The target is a putative GNAT-family acetyltransferase from Fructobacillus, possibly a single domain of it, and the binder is a 66-residue minibinder. All structures here are modelled, and their effects on binding are computed rather than measured.

Target sequence: MKSRELALTDEVVYKNYKNSWKEKMVPTSSFTNQTFPDFVQKLKDDKVNKDGKFVPAETLFLFVNDVIVGSVQIRYDLTENLMIEGGHIGYGVSPDFRGLGYGNQLLELGLEKLRQKGIHQAVLTCNSSNENSKKIILKKHGILDARYSIEDKIKERYLINITS

Starting binder: MSEEEKKKYKRAKKILSKYGVPLNVELYPGQSALEVALRFARSYYRQGKLTEKEFKEIEKKLEELR

Folding the sequences together gives this model.
């Protein structure tokens, strides 16, 4: 598998990935006002929820041909807020590499991580208008659980059953 | 992947290698070899690893394989 955590040697390739995003938010953990080593350490600390302020979360990057094409964050517990937005798995594909199937790979990776932790039902959310995310979720046999409005955006929550 | 797509990928890989852009990815079923090659060349250009002239040359050569 070409996915892994960031290492200290990945600063240049990570910054190229981050800068490829023209959107205001990158779908994984934000990197602002930190050194790159501090960011890498934060991602490691998130895996064990070191400060106890959120949920245990793992962030992985998909490396292809020495380029980061996307990332996935797996959250191993759900808050009320995560049930409404975020869910168990948040992922994103660099604008340079969209439409090439990497989103499906990132979702598959997230589902496998949940399975390994004994979580047998993944919660995912997306904007109702996000046809690409919906197609990927439905291909994995996602079932629409709820549809609701937040700040003038219609959100959809999907459930994916994960077999042992 | 069809034999036609395999041939296009091999030619695209050769083109990119002349500009120092390695193309060592497995194509998924249904991926266009030329589109994948273009996306990696564009990424290298965006990273400053290719000049605009080199990227435009790659675009032209890949289009000729279509």
């Amino acid at each position: 598998m070409k996915s892994r955590e960031l290492a200290l040697t990945d600063e240049v390739v990570y910054k190229n990935y981050k800068n490829s995003w023209k959107e205001k938010m990158v779908p994984t953990s934000s990197f602002t006002n930190q050194t790159f080593p501090d960011f890498v350490q934060k991602l490691k600390d998130d895996k064990v929820n070191k400060d106890g302020k959120f949920v245990p979360a793992e962030t992985l990057f998909l490396f292809v041909n020495d380029v980061i094409v996307g990332s996935v964050q797996i959250r191993y517990d759900l808050t009320e807020n995560l049930m409404i937005e975020g869910g168990h798995i948040g992922y994103g594909v660099s604008p340079d590499f969209r439409g090439l199937g990497y989103g499906n790979q990132l979702l598959e990776l997230g589902l496998e991580k949940l399975r390994q932790k004994g979580i047998h039902q993944a919660v995912l959310t997306c904007n109702s208008s996000n046809e690409n995310s919906k197609k990927i979720i439905l291909k994995k046999h996602g079932i629409l659980d709820a549809r609701y409005s937040i700040e003038d955006k219609i959100k959809e929550r999907y459930l994916i059953n994960i077999t042992s | 992947m069809s034999e036609e797509e395999k041939k296009k990928y091999k030619r695209a890989k050769k083109i990119l290698s002349k500009y120092g852009v390695p193309l060592n990815v497995e194509l998924y079923p249904g991926q266009s070899a030329l589109e994948v090659a273009l996306r990696f060349a564009r990424s290298y250009y965006r990273q400053g690893k290719l000049t605009e002239k080199e990227f435009k040359e790659i675009e032209k050569k890949l289009e000729e394989l279509r």

The target's site mixes hydrophobic residues (V64, V67, F97, L100, Y102) with polar ones (N16, N65, D96, Q105). The binder meets it with a loop and its second helix.

## F40L and Y44R

On the binder's second helix, F40 rests against target V64, N65, V67 and F97, while Y44 grazes N65 and V67. What do F40L and Y44R do to the strength of the complex?

Prediction: Nothing notable, so neither is kept. L40 loses the N65 contact, R44 forms a salt bridge with target D66, and other contacts shift. Gains and losses may cancel.

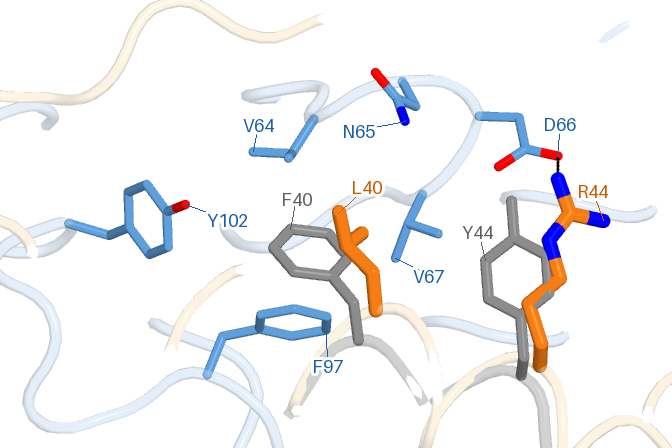
F40L and Y44R near target V64, D66, V67 and F97, with old side chains gray, new ones orange and target residues blue. Here and below, any dashes link polar atoms that lie close in one sampled model; the text goes by what most predictions agree on, which may be fewer bonds.

## L23N and F40L

Binder loop residue L23 brushes target N65, and F40 covers the hydrophobic patch beside it. Do L23N and F40L leave binding better or worse?

Prediction: Worse. The mutant cannot be placed reliably on the target, so contacts cannot tell us which substitution is responsible.

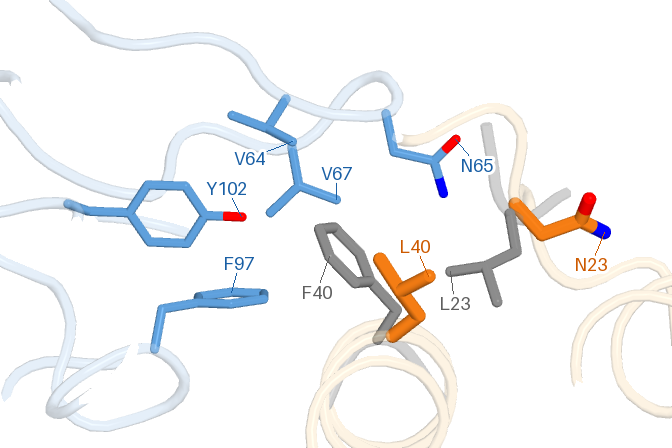
F40L and L23N, overlaid on the earlier pose, near target V64, N65 and F97.

## E35F and R39M

In the second helix, E35 skims target L100. Binder R39 hydrogen-bonds to the backbone of target D96 and R98 and lies against F97 and L100. Is the E35F/R39M mutant better, worse or the same?

Prediction: Worse, with no dependable binding mode. Methionine cannot make arginine's hydrogen bonds, a plausible cost, though E35F may contribute.

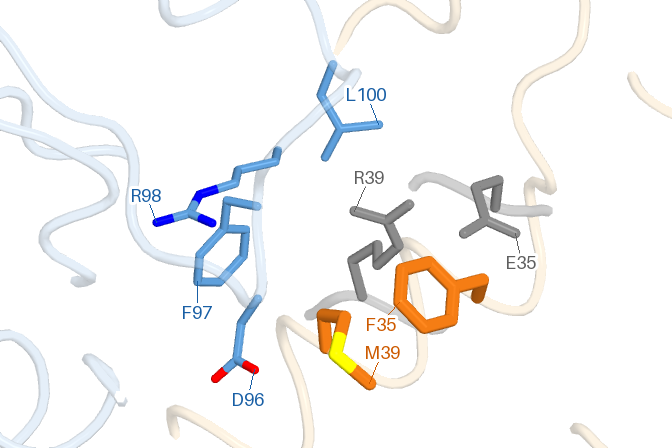
E35F and R39M near target D96, F97, R98 and L100.

## R39Y

Does R39Y alone, replacing the arginine that grips the target backbone, improve complementarity?

Prediction: No, binding worsens, and the placement is uncertain. A rigid tyrosine probably cannot reproduce arginine's reach and multiple hydrogen-bond donors.

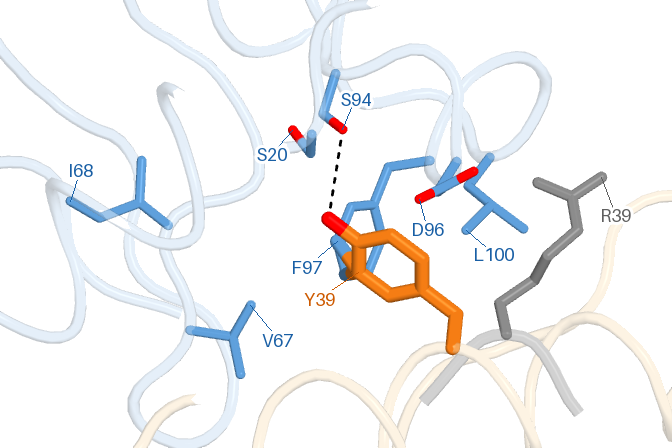
R39Y near target D96, F97 and L100.

## Q47N

Q47, on the binder's second helix, touches and hydrogen-bonds to target N16. Is Q47N a stronger binder than the best design so far?

Prediction: No, weaker. No trustworthy arrangement emerges, but the same amide on a shorter side chain may fall short of N16.

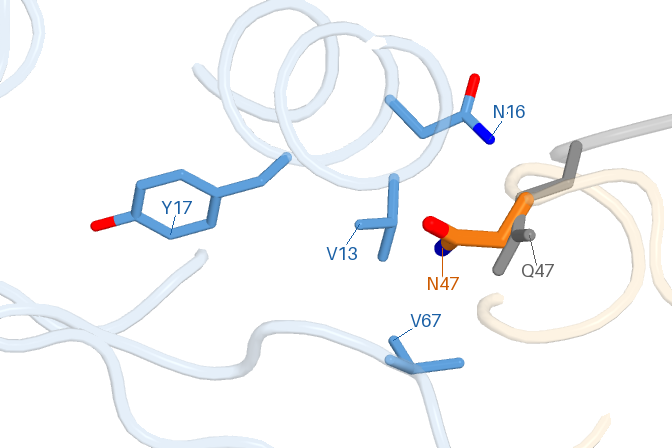
Q47N near target V13, N16 and Y17.

## K14E and Y28I

K14, in the binder's first helix, has no steady target contact. Y28, in its loop, leans on target Y102 and Q105 and hydrogen-bonds to Q105. How do K14E and Y28I affect binding?

Prediction: Very favourably, and both are carried forward. I28 gives up the hydrogen bond but retains both neighbours and adds target M1. A compact hydrophobic side chain may fit better here, although the charge reversal at 14 could also matter.

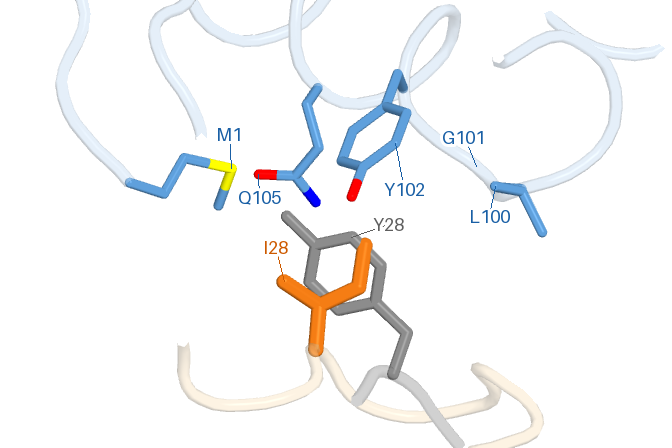
Y28I near target M1, Y102 and Q105.

## V25P and Q31E

In the binder's loop, V25 sits against target V64 and N65, while Q31 hydrogen-bonds to target Y102 and the L100 backbone. What do V25P and Q31E do to the complex?

Prediction: They weaken it greatly, leaving its geometry unresolved. Proline may distort the loop, and glutamate lacks glutamine's hydrogen-bond donor.

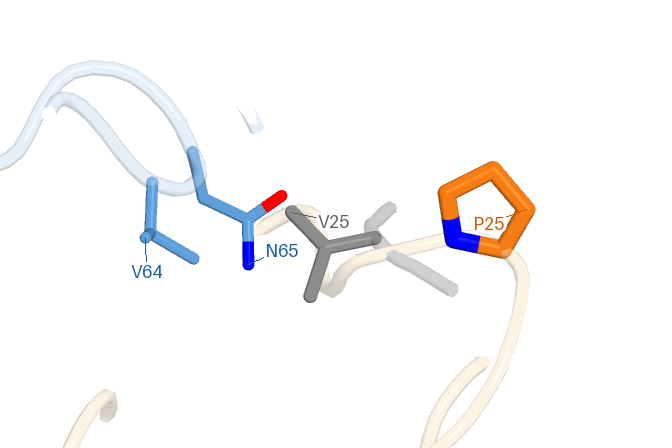
V25P near target V64 and N65.

## L23M and R46M

Binder L23 lightly touches target N65, and R46, in the second helix, forms a salt bridge with target D96. Do L23M and R46M leave binding better or worse?

Prediction: Far worse, without a reliable placement. Losing the charge pair is a likely cost, though neither substitution is tested alone.

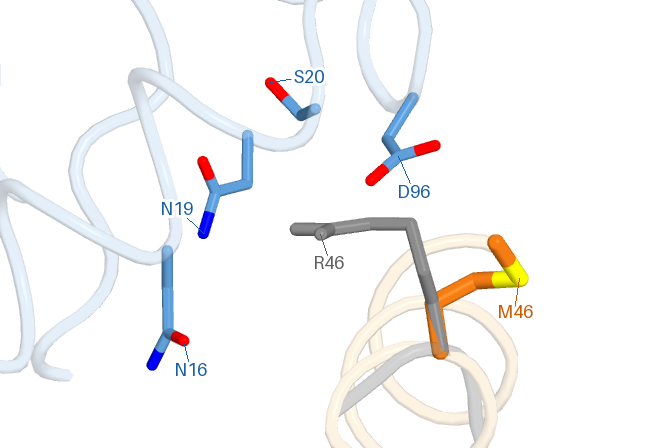
R46M, overlaid on the earlier pose, near target N16, S20 and D96.

## I28W and R46H

Binder I28 contacts target M1, Y102 and Q105, while R46 pairs with target D96. How does I28W/R46H compare with the best design so far?

Prediction: Far worse, and the new contacts are unclear. Histidine, shorter and mostly neutral, probably cannot keep the salt bridge, and tryptophan may be too bulky.

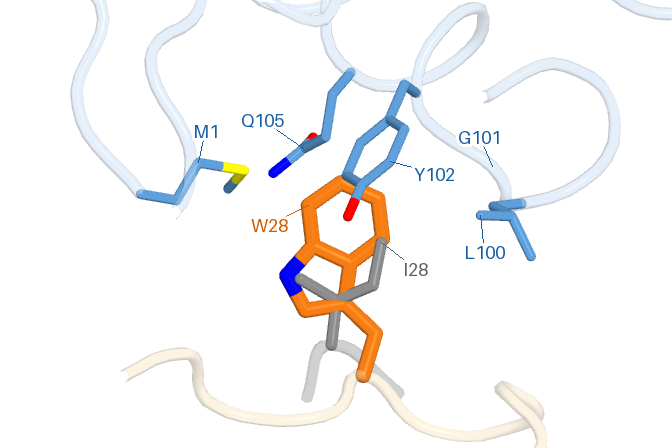
I28W near target M1, Y102 and Q105.

## L16A

L16, in the binder's first helix, makes no lasting contact with the target. Does L16A improve the fit between the two proteins?

Prediction: Binding improves, and L16A is kept. The contacts do not explain why: A16 gains none, and binder Y44 loses a hydrogen bond to target N65.

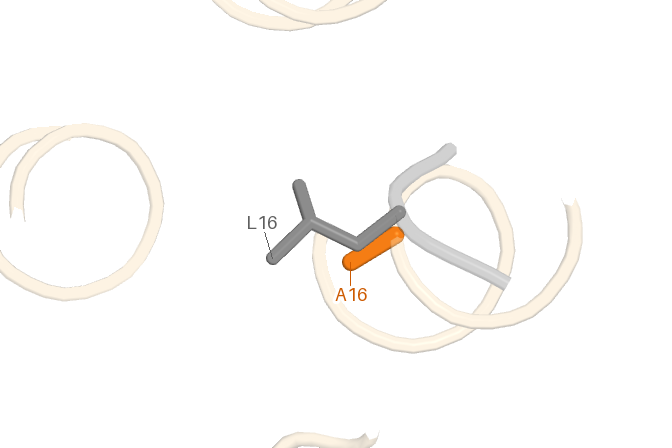
L16A, with no target residue close enough to draw.

## I28W

Binder I28 still nestles against target M1, Y102 and Q105. Does I28W by itself make a stronger binder?

Prediction: No, a much weaker one. W28 touches M1 and Q105 but loses Y102, suggesting that the large ring cannot settle where isoleucine does.

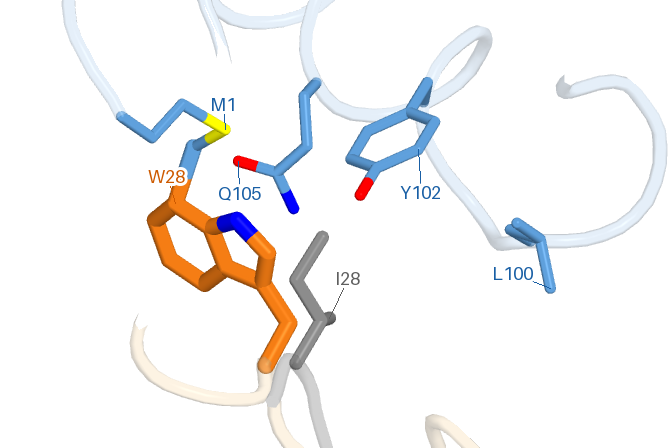
I28W near target M1, L100, Y102 and Q105.

## V25K and Q47R

Binder V25 rests on target V64, and Q47 hydrogen-bonds to target N16. What is the effect of V25K with Q47R?

Prediction: Strongly unfavourable, with no clear docking arrangement. Either long, charged side chain could be at fault, lysine beside a hydrophobic valine or arginine in place of a well-positioned amide.

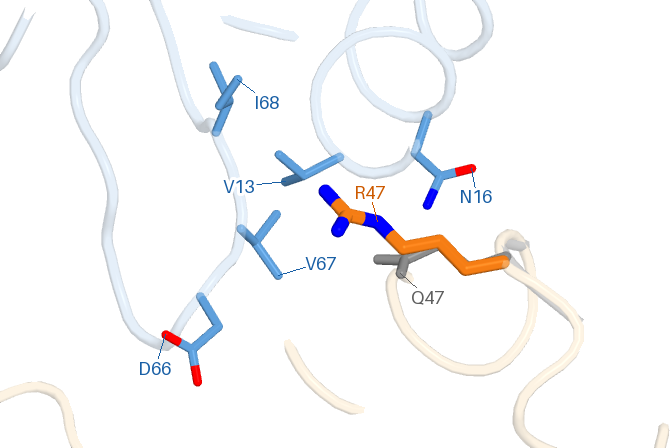
Q47R, overlaid on the earlier pose, near target N16, D66 and V67.

## F40I

Binder F40 spans target V64, N65, V67 and F97. What does F40I do to the strength of the complex?

Prediction: It weakens it sharply, and the pose is in doubt. Leucine was tolerated here alongside Y44R, so losing the ring may be only part of the problem. Isoleucine also branches close to the backbone, which suits a helix less well.

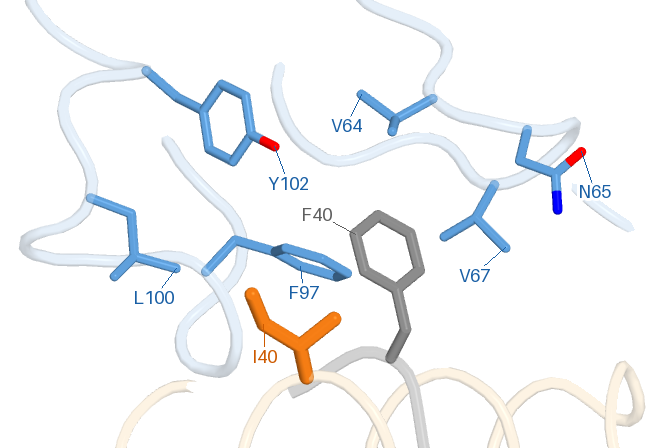
F40I near target V64, N65, V67 and F97.

## Y44V

Binder Y44 only just reaches target V67. Does Y44V leave binding better or worse?

Prediction: Far worse. V44 has no steady target contact, but losing so light a touch hardly explains the drop. Valine's low helix propensity may contribute.

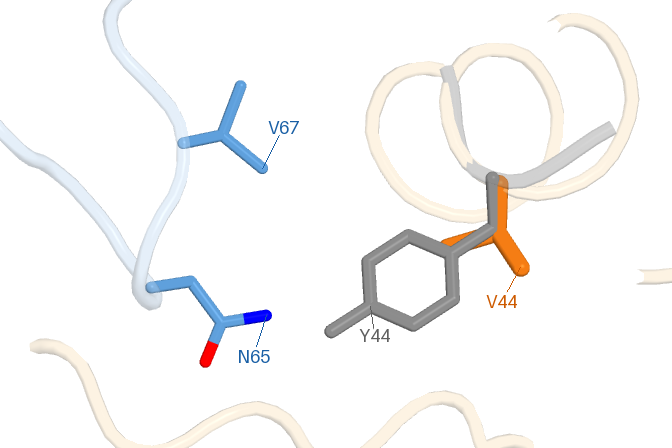
Y44V near target N65 and V67.

## P22T and S43M

The backbone of binder loop residue P22 hydrogen-bonds to target N65, and S43, in the second helix, lies against target F97. Is P22T/S43M better, worse or the same?

Prediction: Far worse, with no convincing model of the complex. Threonine may loosen the loop, or methionine may crowd F97.

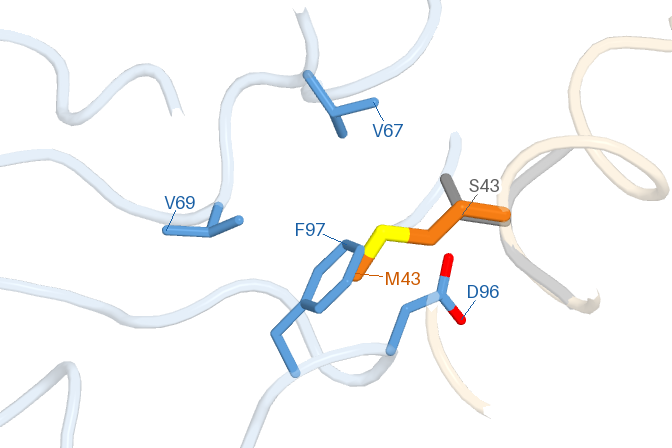
S43M, overlaid on the earlier pose, near target V67, D96 and F97.

## S32K and Y44F

Binder loop residue S32 has no regular target partner, and Y44 grazes target V67. Do S32K and Y44F improve complementarity?

Prediction: Binding improves, and both are kept, though the contacts offer little explanation. K32 finds no steady partner and F44 still just grazes V67. Dropping the hydroxyl while keeping the ring may suit that hydrophobic edge, or the added charge may help.

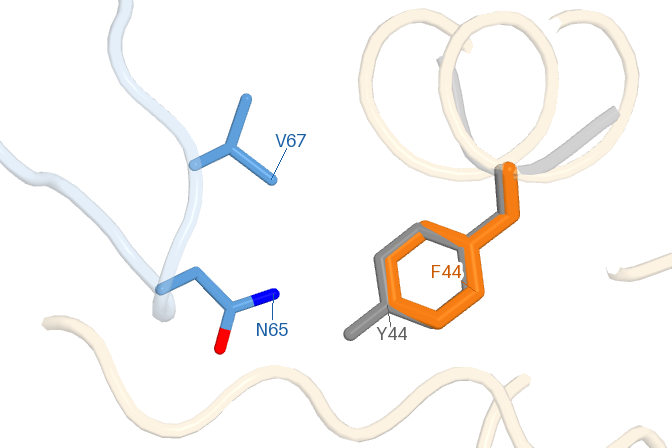
Y44F near target N65 and V67.

## What this target wants

The best design overall carries K14E, L16A, Y28I, S32K and Y44F, and is predicted to bind far better than the start, with a confidently modelled interface.

Final binder: MSEEEKKKYKRAKEIASKYGVPLNVELIPGQKALEVALRFARSFYRQGKLTEKEFKEIEKKLEELR

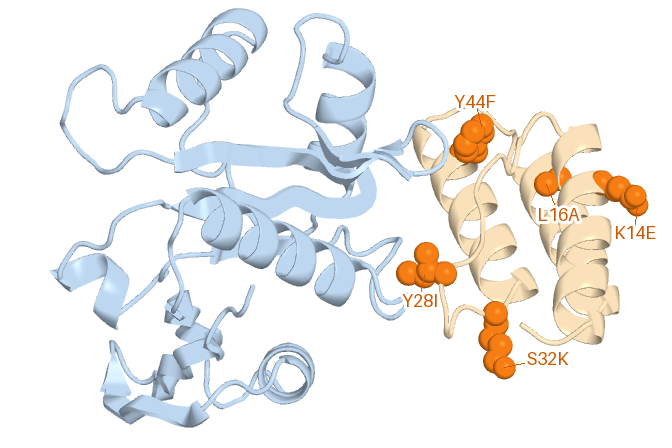
The final complex, with the target pale blue, the binder pale orange and the substituted side chains as orange spheres.

On the binder's second helix, the predictions favor arginine at 39 for the backbone of target D96 and R98, phenylalanine at 40 for the V64/V67/F97 patch, and glutamine at 47 for N16. Paired substitutions suggest, less firmly, keeping a small residue at 43 against target F97 and arginine at 46 for the D96 salt bridge.

In the loop, they favor compact hydrophobic residues: isoleucine at 28 against target Y102 and, more tentatively, valine at 25 against V64. The backbones of binder P22 and N24 hold target N65, while binder Q31 hydrogen-bonds to target L100 and Y102.

The predictions argue against tryptophan at 28, tyrosine at 39, a shorter amide at 47, and β-branched residues at 40 or 44. They also favor alanine at 16 and keeping a ring at 44, so positions with little or no target contact deserve attention too.